User: A lone tryptophan sits in a loop between the helices of my target, an ESAT-6-like protein. I have a 94-residue minibinder to start from.

Target: MSDGQFTVTAQEMMDFAGKIETAIGQIEQERSALQTTVDNITGGWKGQAADAYKSLQTQVNEDVKKLKESLTAIKHAIELTTKHYASAEEEQKSLFGPQG

Starting design: AKKKKDDDDDDDDDAAEILFYILRAMREPLENFRAKADDDDDPEGKRLFLLFLKFIVRIAVIVLAELFGDDDEDDEEFEELFDEYEEIFKDLDP

Predicted starting complex, target first:
Amino acid sequence: MSDGQFTVTAQEMMDFAGKIETAIGQIEQERSALQTTVDNITGGWKGQAADAYKSLQTQVNEDVKKLKESLTAIKHAIELTTKHYASAEEEQKSLFGPQG
Amino acid sequence: AKKKKDDDDDDDDDAAEILFYILRAMREPLENFRAKADDDDDPEGKRLFLLFLKFIVRIAVIVLAELFGDDDEDDEEFEELFDEYEEIFKDLDP
Repeated sequence: MSDGQFTVTAQEMMDFAGKIETAIGQIEQERSALQTTVDNITGGWKGQAADAYKSLQTQVNEDVKKLKESLTAIKHAIELTTKHYASAEEEQKSLFGPQG
Repeated sequence: AKKKKDDDDDDDDDAAEILFYILRAMREPLENFRAKADDDDDPEGKRLFLLFLKFIVRIAVIVLAELFGDDDEDDEEFEELFDEYEEIFKDLDP
């Protein structure tokens, strides 16, 4: 058994943060393409049917926004954890050592 | 229920949970639109249903394959979701 089964390096954490950023961009590209296609299909429609499909697109936009915000928060937390490892150790010492 | 100091720190992948929330949240509206398009004989509504379904599958692939595609255990849950959506696509394939 090579050591490191439970060790995550700072490089691996930053690589994952980069993958998250790439995924955010890809998700936005898919959302924008959907929006354009929905607009093209519904652009000649009038009345409540067109409104219903545009409302569904609005719901998609809101859900994608939540997904992108969650991915961004995860990316940010990864970056902060990588930088704060030494700082968290020092804060615990000033608070009576390992505070639980 | 705040201050959940459970074992969140070992594998907390909020993105996968958000993806599953989106899949569940969008499935019911999409099924309703499909049923209405069938009742009204509305081919444009059926096309819109397909477009939203395609989008959701693409997002799931991006999230699961690009971010979590390194473990066989995720394959079972991913395949169940993929089978549900593939069943829907089957009706709409030429």

Model: The structures here are computed rather than measured, so read every effect on binding as a prediction.

User: Would Arg47Glu and Ile62Tyr, both in the binder's second helix, leave it binding any differently?

Model: Yes, it is predicted to bind more weakly. Neither the starting design nor this variant settles into a reliable position on the target, so contacts cannot explain the decline. The start remains the working design.

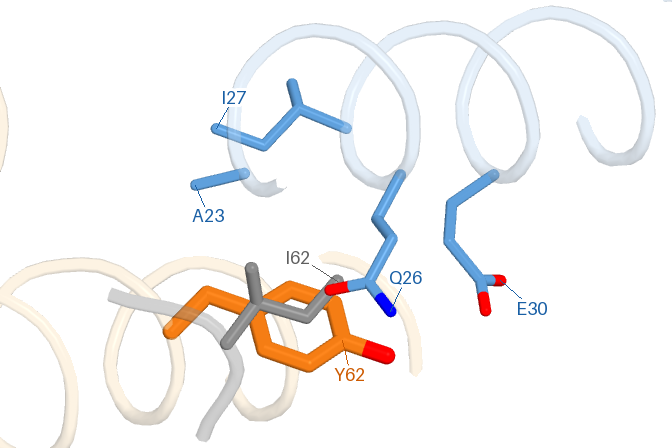
Binder Ile62Tyr, with the old side chain gray and the new one orange, beside target Ala23, Gln26, Ile27 and Glu30 in blue. Here and below, any dashes link polar atoms that lie close in one sampled model; some don't hold up in repeat predictions, and the text doesn't count them.

User: Does Phe52Asn, also in the second helix, make the binder stickier?

Model: Yes, stickier in the predictions. The binder now takes up a defined position, with its Asn52 hydrogen-bonding to target Tyr53 and resting against that ring and target Leu56. A small amide probably suits this spot because it offers the tyrosine a polar partner, which phenylalanine cannot. This variant becomes the working design.

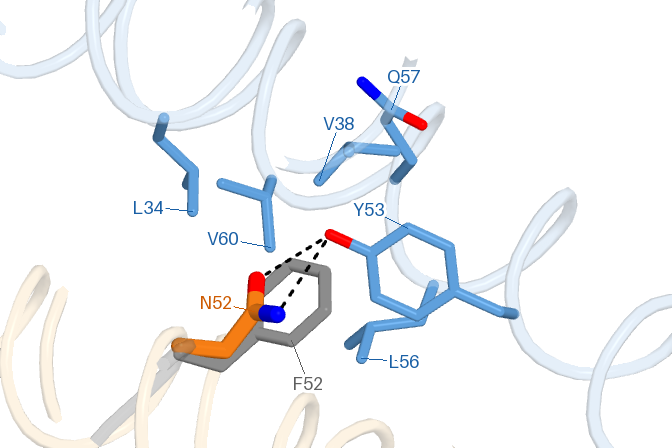
Binder Phe52Asn among target residues including Leu34, Tyr53 and Leu56.

User: Does Ala1Asn with Asp11Phe improve binding, or is the pair a liability?

Model: It improves predicted binding, and both substitutions carry forward. Binder position 1, at the loose tip, makes no lasting contact either way. In the first helix, Asp11 has none either, but Phe11 nestles against target Phe16, Ile74, Ala77 and Ile78. Binder Asp42 also picks up target Ala49. Covering that hydrophobic patch is the likely benefit, although the substitutions are not tested separately.

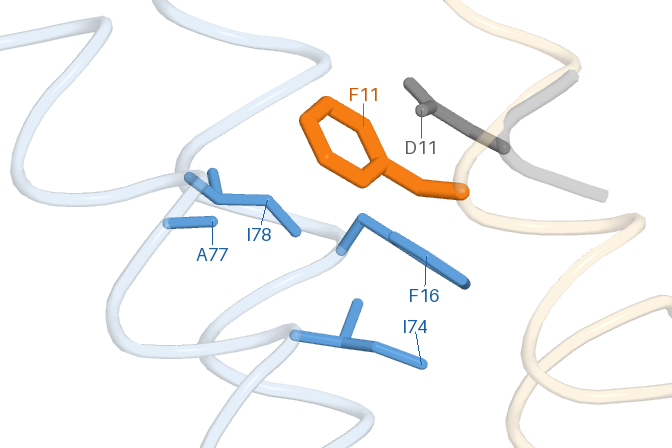
Binder Asp11Phe with target Phe16, Ile74, Ala77 and Ile78.

User: If we introduce Leu30Ile and Leu48Met, should we expect improvement?

Model: No, expect a decline, so the working design stays. In the binder's first helix, position 30 still touches target Leu56. In its second, position 48 still meets target Val38, Ile41, Trp45 and Tyr53. Binder Lys36 even gains target Ala49, so the contacts leave the loss unexplained.

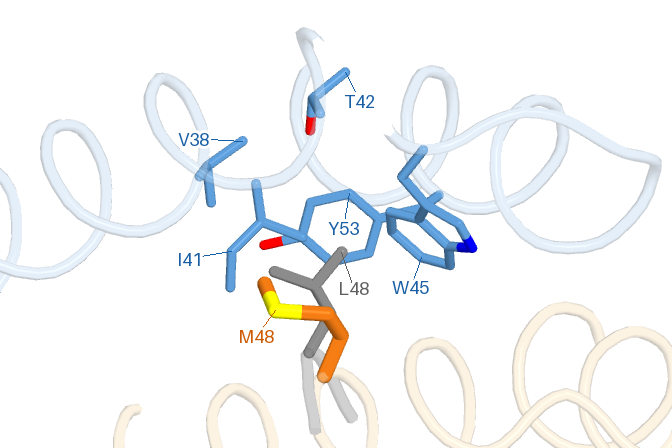
Binder Leu48Met with target Val38, Ile41, Thr42, Trp45 and Tyr53.

User: Does a variant with Ile22Lys, Leu30Phe and Glu66Tyr bind less or more avidly?

Model: Far less avidly, by prediction, and it is dropped. Binder Ile22, Leu30 and Glu66 lie against target Asp63, Leu56 and Ala23 respectively, whereas the variant has no dependable placement. The larger rings might crowd the interface, but no single substitution can be blamed.

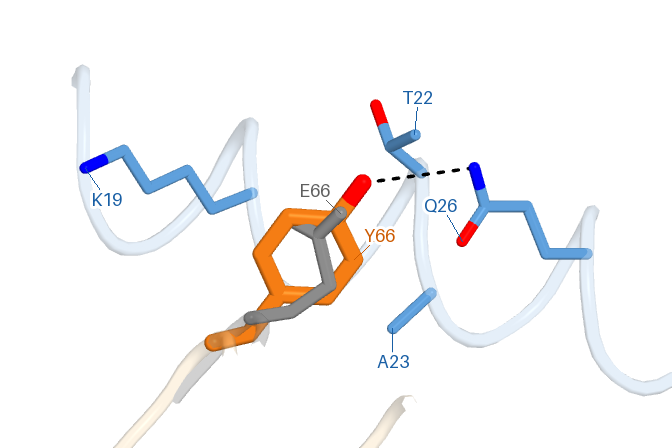
Binder Glu66Tyr with target Lys19, Thr22, Ala23 and Gln26.

User: Is Lys4Met with Phe33Ile, both in the first helix, better, worse or the same?

Model: Worse for computed binding, so neither is kept. Binder position 4 has no stable contact in either design. Binder Phe33 touches target Trp45, Ala52, Tyr53 and Leu56, while isoleucine misses the tryptophan, plausibly for lack of reach. Other contacts shift too, with binder Met26 and Pro29 losing target Asp63 and Gln59, so the cause is uncertain.

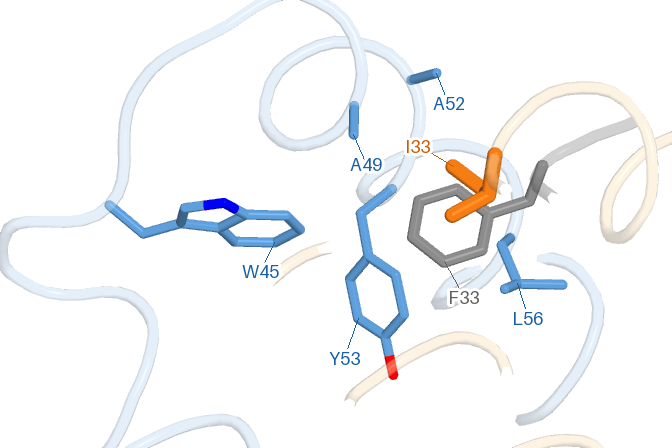
Binder Phe33Ile with target Trp45, Ala49, Ala52, Tyr53 and Leu56.

User: Would Asp8Leu and Phe82Lys change how the binder holds the target?

Model: Yes, it is modelled to hold more strongly, and this becomes the working design. In the first helix, Asp8 makes no persistent contact, but Leu8 lies against target Glu12, Met13 and Phe16. Nearby, binder Lys4 meets target Tyr85, and binder Asp7 hydrogen-bonds to it. Binder position 82, in the third helix, stays out of the interface. Leucine plausibly covers greasy surface while removing a negative charge near a glutamate, though its effect is not isolated.

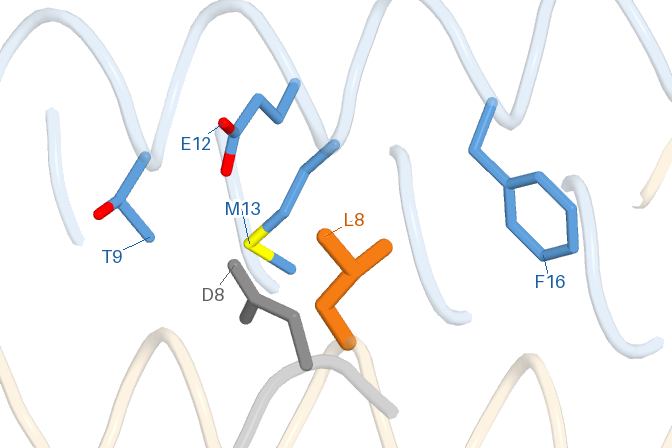
Binder Asp8Leu with target Thr9, Glu12, Met13 and Phe16.

User: Does Phe33Gln alone make the binder stickier?

Model: No, it is predicted to be far less sticky. The binder's Phe33 sits among target Trp45, Ala49, Ala52, Tyr53 and Leu56, and with glutamine no convincing complex forms. This single substitution suggests that a flexible polar chain cannot replace a broad hydrophobic ring here. Phe33 stays.

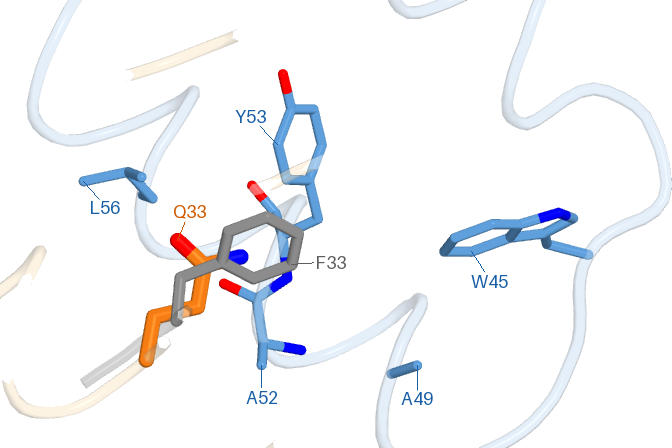
Binder Phe33Gln with target Trp45, Ala49, Ala52, Tyr53 and Leu56.

User: Is Ala37His with Asp70Gln an improvement or a liability?

Model: A large predicted liability, and it is discarded. In the binder's first helix, Ala37 grazes target Ala49, while His37 grazes target Ala52. Binder loop position 70 loses its faint contact with target Lys19. Farther off, binder Gly45 and Asn52 gain contacts, but binder Leu8 and Asp12 lose target Phe16, and binder Asp14 loses target Ile74. The binder may be shifting away from that hydrophobic patch.

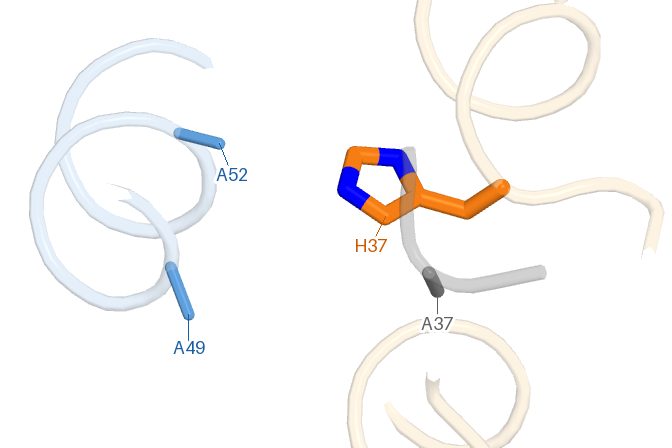
Binder Ala37His with target Ala49 and Ala52.

User: Should we expect improvement from Lys3Leu, Glu17Arg and Phe33His, all in the first helix?

Model: No, expect a steep decline, and none is retained. The variant cannot be placed reliably. Beforehand, binder Lys3 only brushes target Tyr85 and binder Glu17 has no regular partner. That makes losing Phe33 from the cluster around target Trp45 the likeliest cause, though the others may contribute.

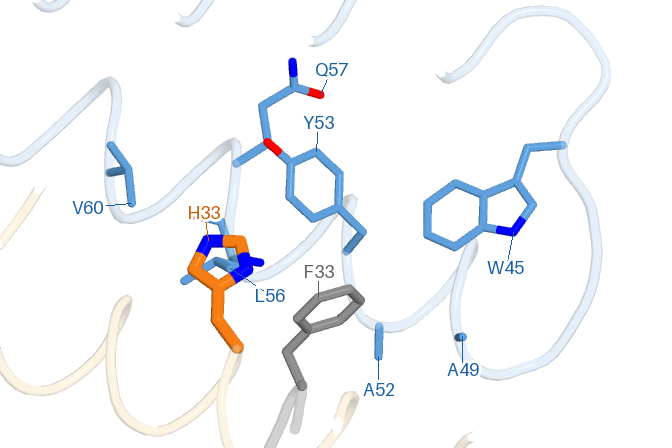
Binder Phe33His, with the variant laid onto the earlier design's pose, near target Trp45, Tyr53 and Leu56.

User: With Lys5Ser, Phe11Trp and Ala25Lys in that same helix, is binding less or more avid?

Model: More avid, as computed, giving a new working design. Binder Trp11 keeps the phenylalanine's contacts with target Met13, Phe16, Ile74 and Ile78, and trades Ala77 for Thr81. Binder position 5 loses a glancing contact with target Thr9, while position 25 still just skims target Gln59 and Asp63. Binder Lys4, Asp14 and Ile22 lose some packing. The broader indole may fill the patch better, but the gain belongs to the combination.

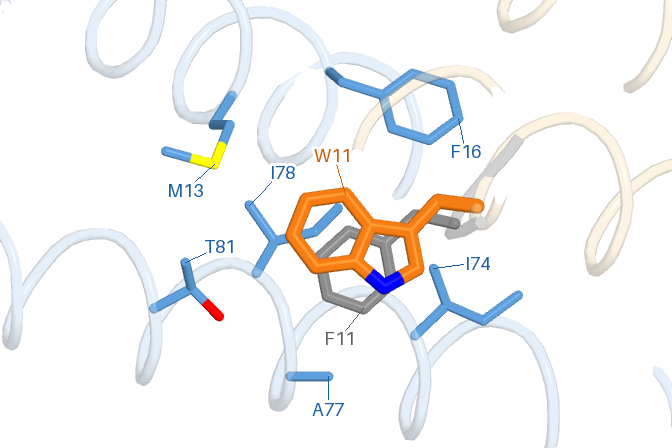
Binder Phe11Trp with target Met13, Phe16, Ile74, Ala77, Ile78 and Thr81.

User: Is Lys2Ser with Phe33His better, worse or the same?

Model: Far worse in the predictions, so the working design stands. Binder Lys2 has no steady contact to lose, whereas binder Phe33 sits against target Trp45, Tyr53 and their neighbours, and the variant again lacks a trustworthy placement. Histidine is aromatic but smaller and more polar, so a ring alone seems insufficient.

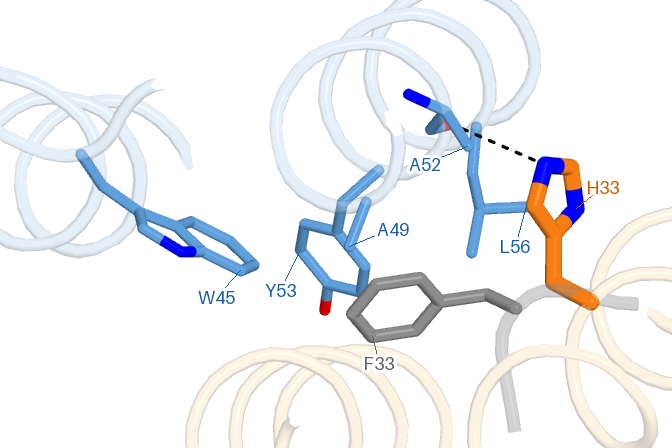
Binder Phe33His with target Trp45, Ala49, Ala52, Tyr53 and Leu56.

User: Would Leu8Phe, Ala37Tyr and Arg58Lys leave it binding any differently?

Model: No, predicted binding is essentially unchanged, and they are not adopted. Binder Phe8 keeps target Met13 but loses Glu12 and Phe16. Binder Tyr37, like alanine, only grazes target Ala49. In the second helix, Lys58 preserves arginine's salt bridge to target Glu30 without its packing, so positive charge may be enough there. Elsewhere, lost hydrogen bonds around the target's loop may be offset by new packing, such as binder Ile22 on target Leu67.

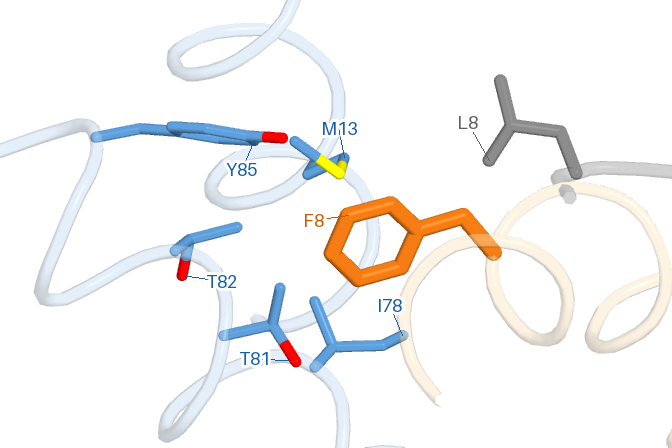
Binder Leu8Phe, with the old binder laid onto the new pose, near target Met13, Ile78, Thr81, Thr82 and Tyr85.

User: Does Asp12Lys, in the first helix, make it stickier?

Model: No, it is modelled as about equally sticky, so Asp12 stays. Lysine lies more fully against target Phe16, and binder Lys4 regains target Tyr85. However, binder Trp11 loses target Phe16, and binder Leu8 loses target Glu12 and Met13. The gains and losses appear to cancel.

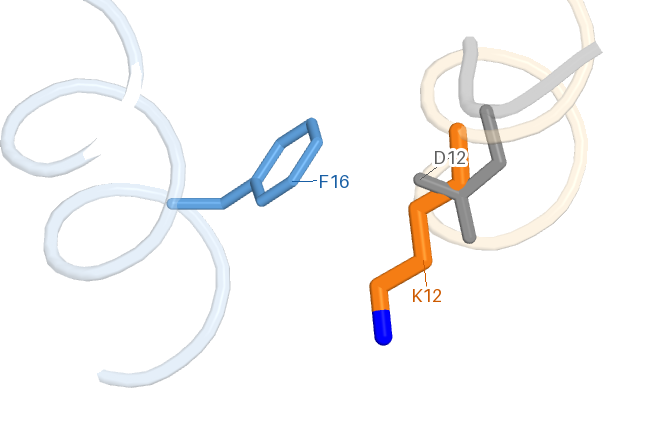
Binder Asp12Lys beside target Phe16.

User: Does Lys3Leu with Leu67Ala help, or is it a liability?

Model: It is a major predicted liability, and neither is kept. Unlike lysine, binder Leu3 reaches target Met13, Thr81 and Tyr85. But Leu67, in the binder's second helix, covers target Phe16, Lys19 and Ile20, while alanine scarcely reaches Phe16. Losing that hydrophobic bulk probably outweighs the new contacts.

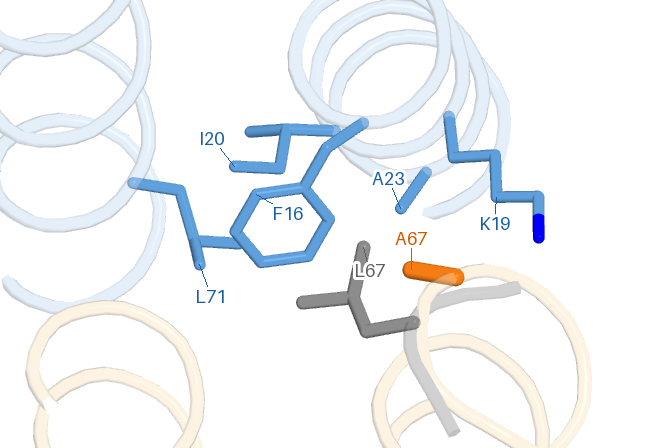
Binder Leu67Ala with target Phe16, Lys19, Ile20, Ala23 and Leu71.

User: If we introduce just Leu30Val, should the binder improve?

Model: No, expect a sharp decline. Binder Leu30 rests on target Leu56, and with valine the binder has no well-defined position. Isoleucine and phenylalanine here also appear in poorer variants, albeit with other substitutions. The site therefore seems to need leucine's particular length and branching, beyond mere hydrophobicity. Leu30 stays.

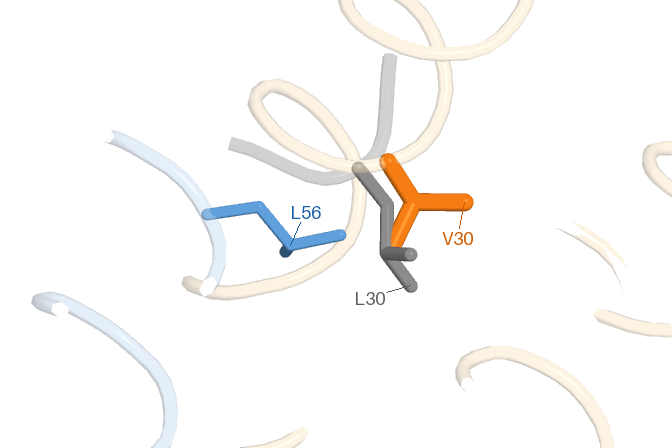
Binder Leu30Val beside target Leu56.

User: Does the variant with Met26Ile and Glu44His bind less or more avidly?

Model: Less avidly, according to the predictions, so it is set aside. In the first helix, Ile26 keeps target Asp63 and adds Val60. In the second, His44 keeps target Trp45 and adds Ile41. These added contacts do not account for the decline.

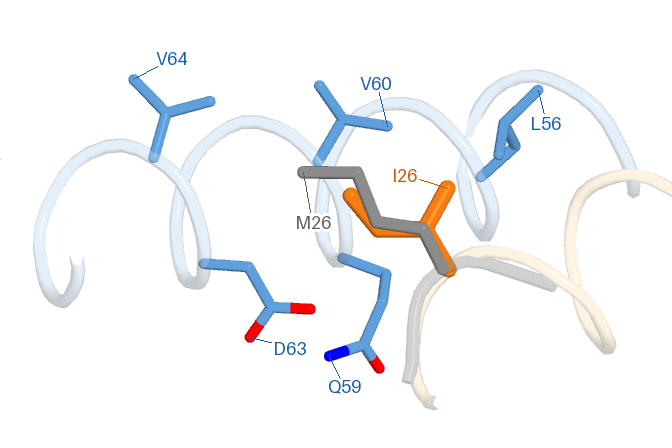
Binder Met26Ile with target Leu56, Gln59, Val60, Asp63 and Val64.

User: Is combining Lys3Leu, Lys4Ser and Leu8Phe better, worse or the same?

Model: Worse for predicted binding, leaving the working design unchanged. Binder Leu3 again gains target Met13, Thr81 and Tyr85. However, Ser4 gives up lysine's packing on target Thr9 and Glu12 and its salt bridge to the latter. Binder Phe8 also loses target Glu12, and binder Trp11 loses target Phe16. The missing charge pair may matter, but it is not tested alone.

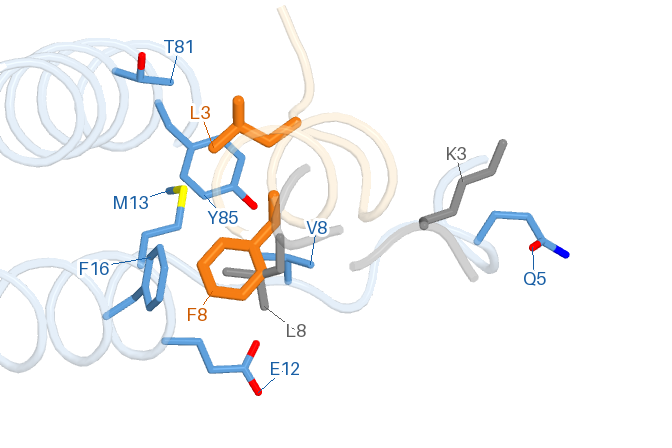
Binder Leu8Phe and Lys3Leu with target residues including Glu12, Met13, Phe16, Thr81 and Tyr85.

User: Which design is best overall?

Model: The working design, which carries Ala1Asn, Lys5Ser, Asp8Leu, Asp11Trp, Ala25Lys, Phe52Asn and Phe82Lys. It is predicted to bind far better than the start, with a confidently modelled interface.

Final design: NKKKSDDLDDWDDDAAEILFYILRKMREPLENFRAKADDDDDPEGKRLFLLNLKFIVRIAVIVLAELFGDDDEDDEEFEELKDEYEEIFKDLDP

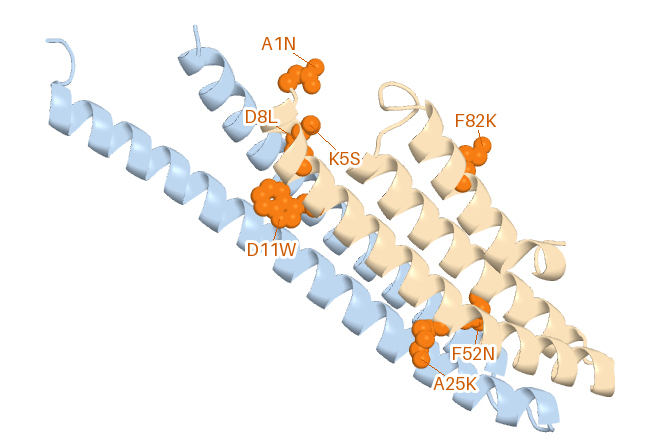
The whole final complex, with the target pale blue, the binder pale orange and side chains that differ from the start as orange spheres.

User: What does this target want from a binder?

Model: The predictions favor covering two hydrophobic regions. Around target Trp45, Tyr53 and Leu56, they favor binder phenylalanine at 33, leucine at 30 and a hydrogen-bonding asparagine at 52, each supported by a single substitution. Binder Leu48 packs alongside, while binder Asp40 and Asp42 form hydrogen bonds around the target's loop.

Around target Met13, Phe16 and Ile78, they favor a large aromatic at binder position 11 with leucines at 8 and 67, though that evidence comes from combined substitutions. Between the regions, binder Phe55, Ile59 and Ile62 supply nonpolar packing, and positive side chains at binder positions 4 and 58 pair with target Glu12 and Glu30.

The predictions argue against smaller or polar residues at binder position 33, reshaping Leu30 and, less certainly, trimming Leu67. Extra contacts alone do not ensure improvement, so favor additions that preserve the fit at both hydrophobic regions.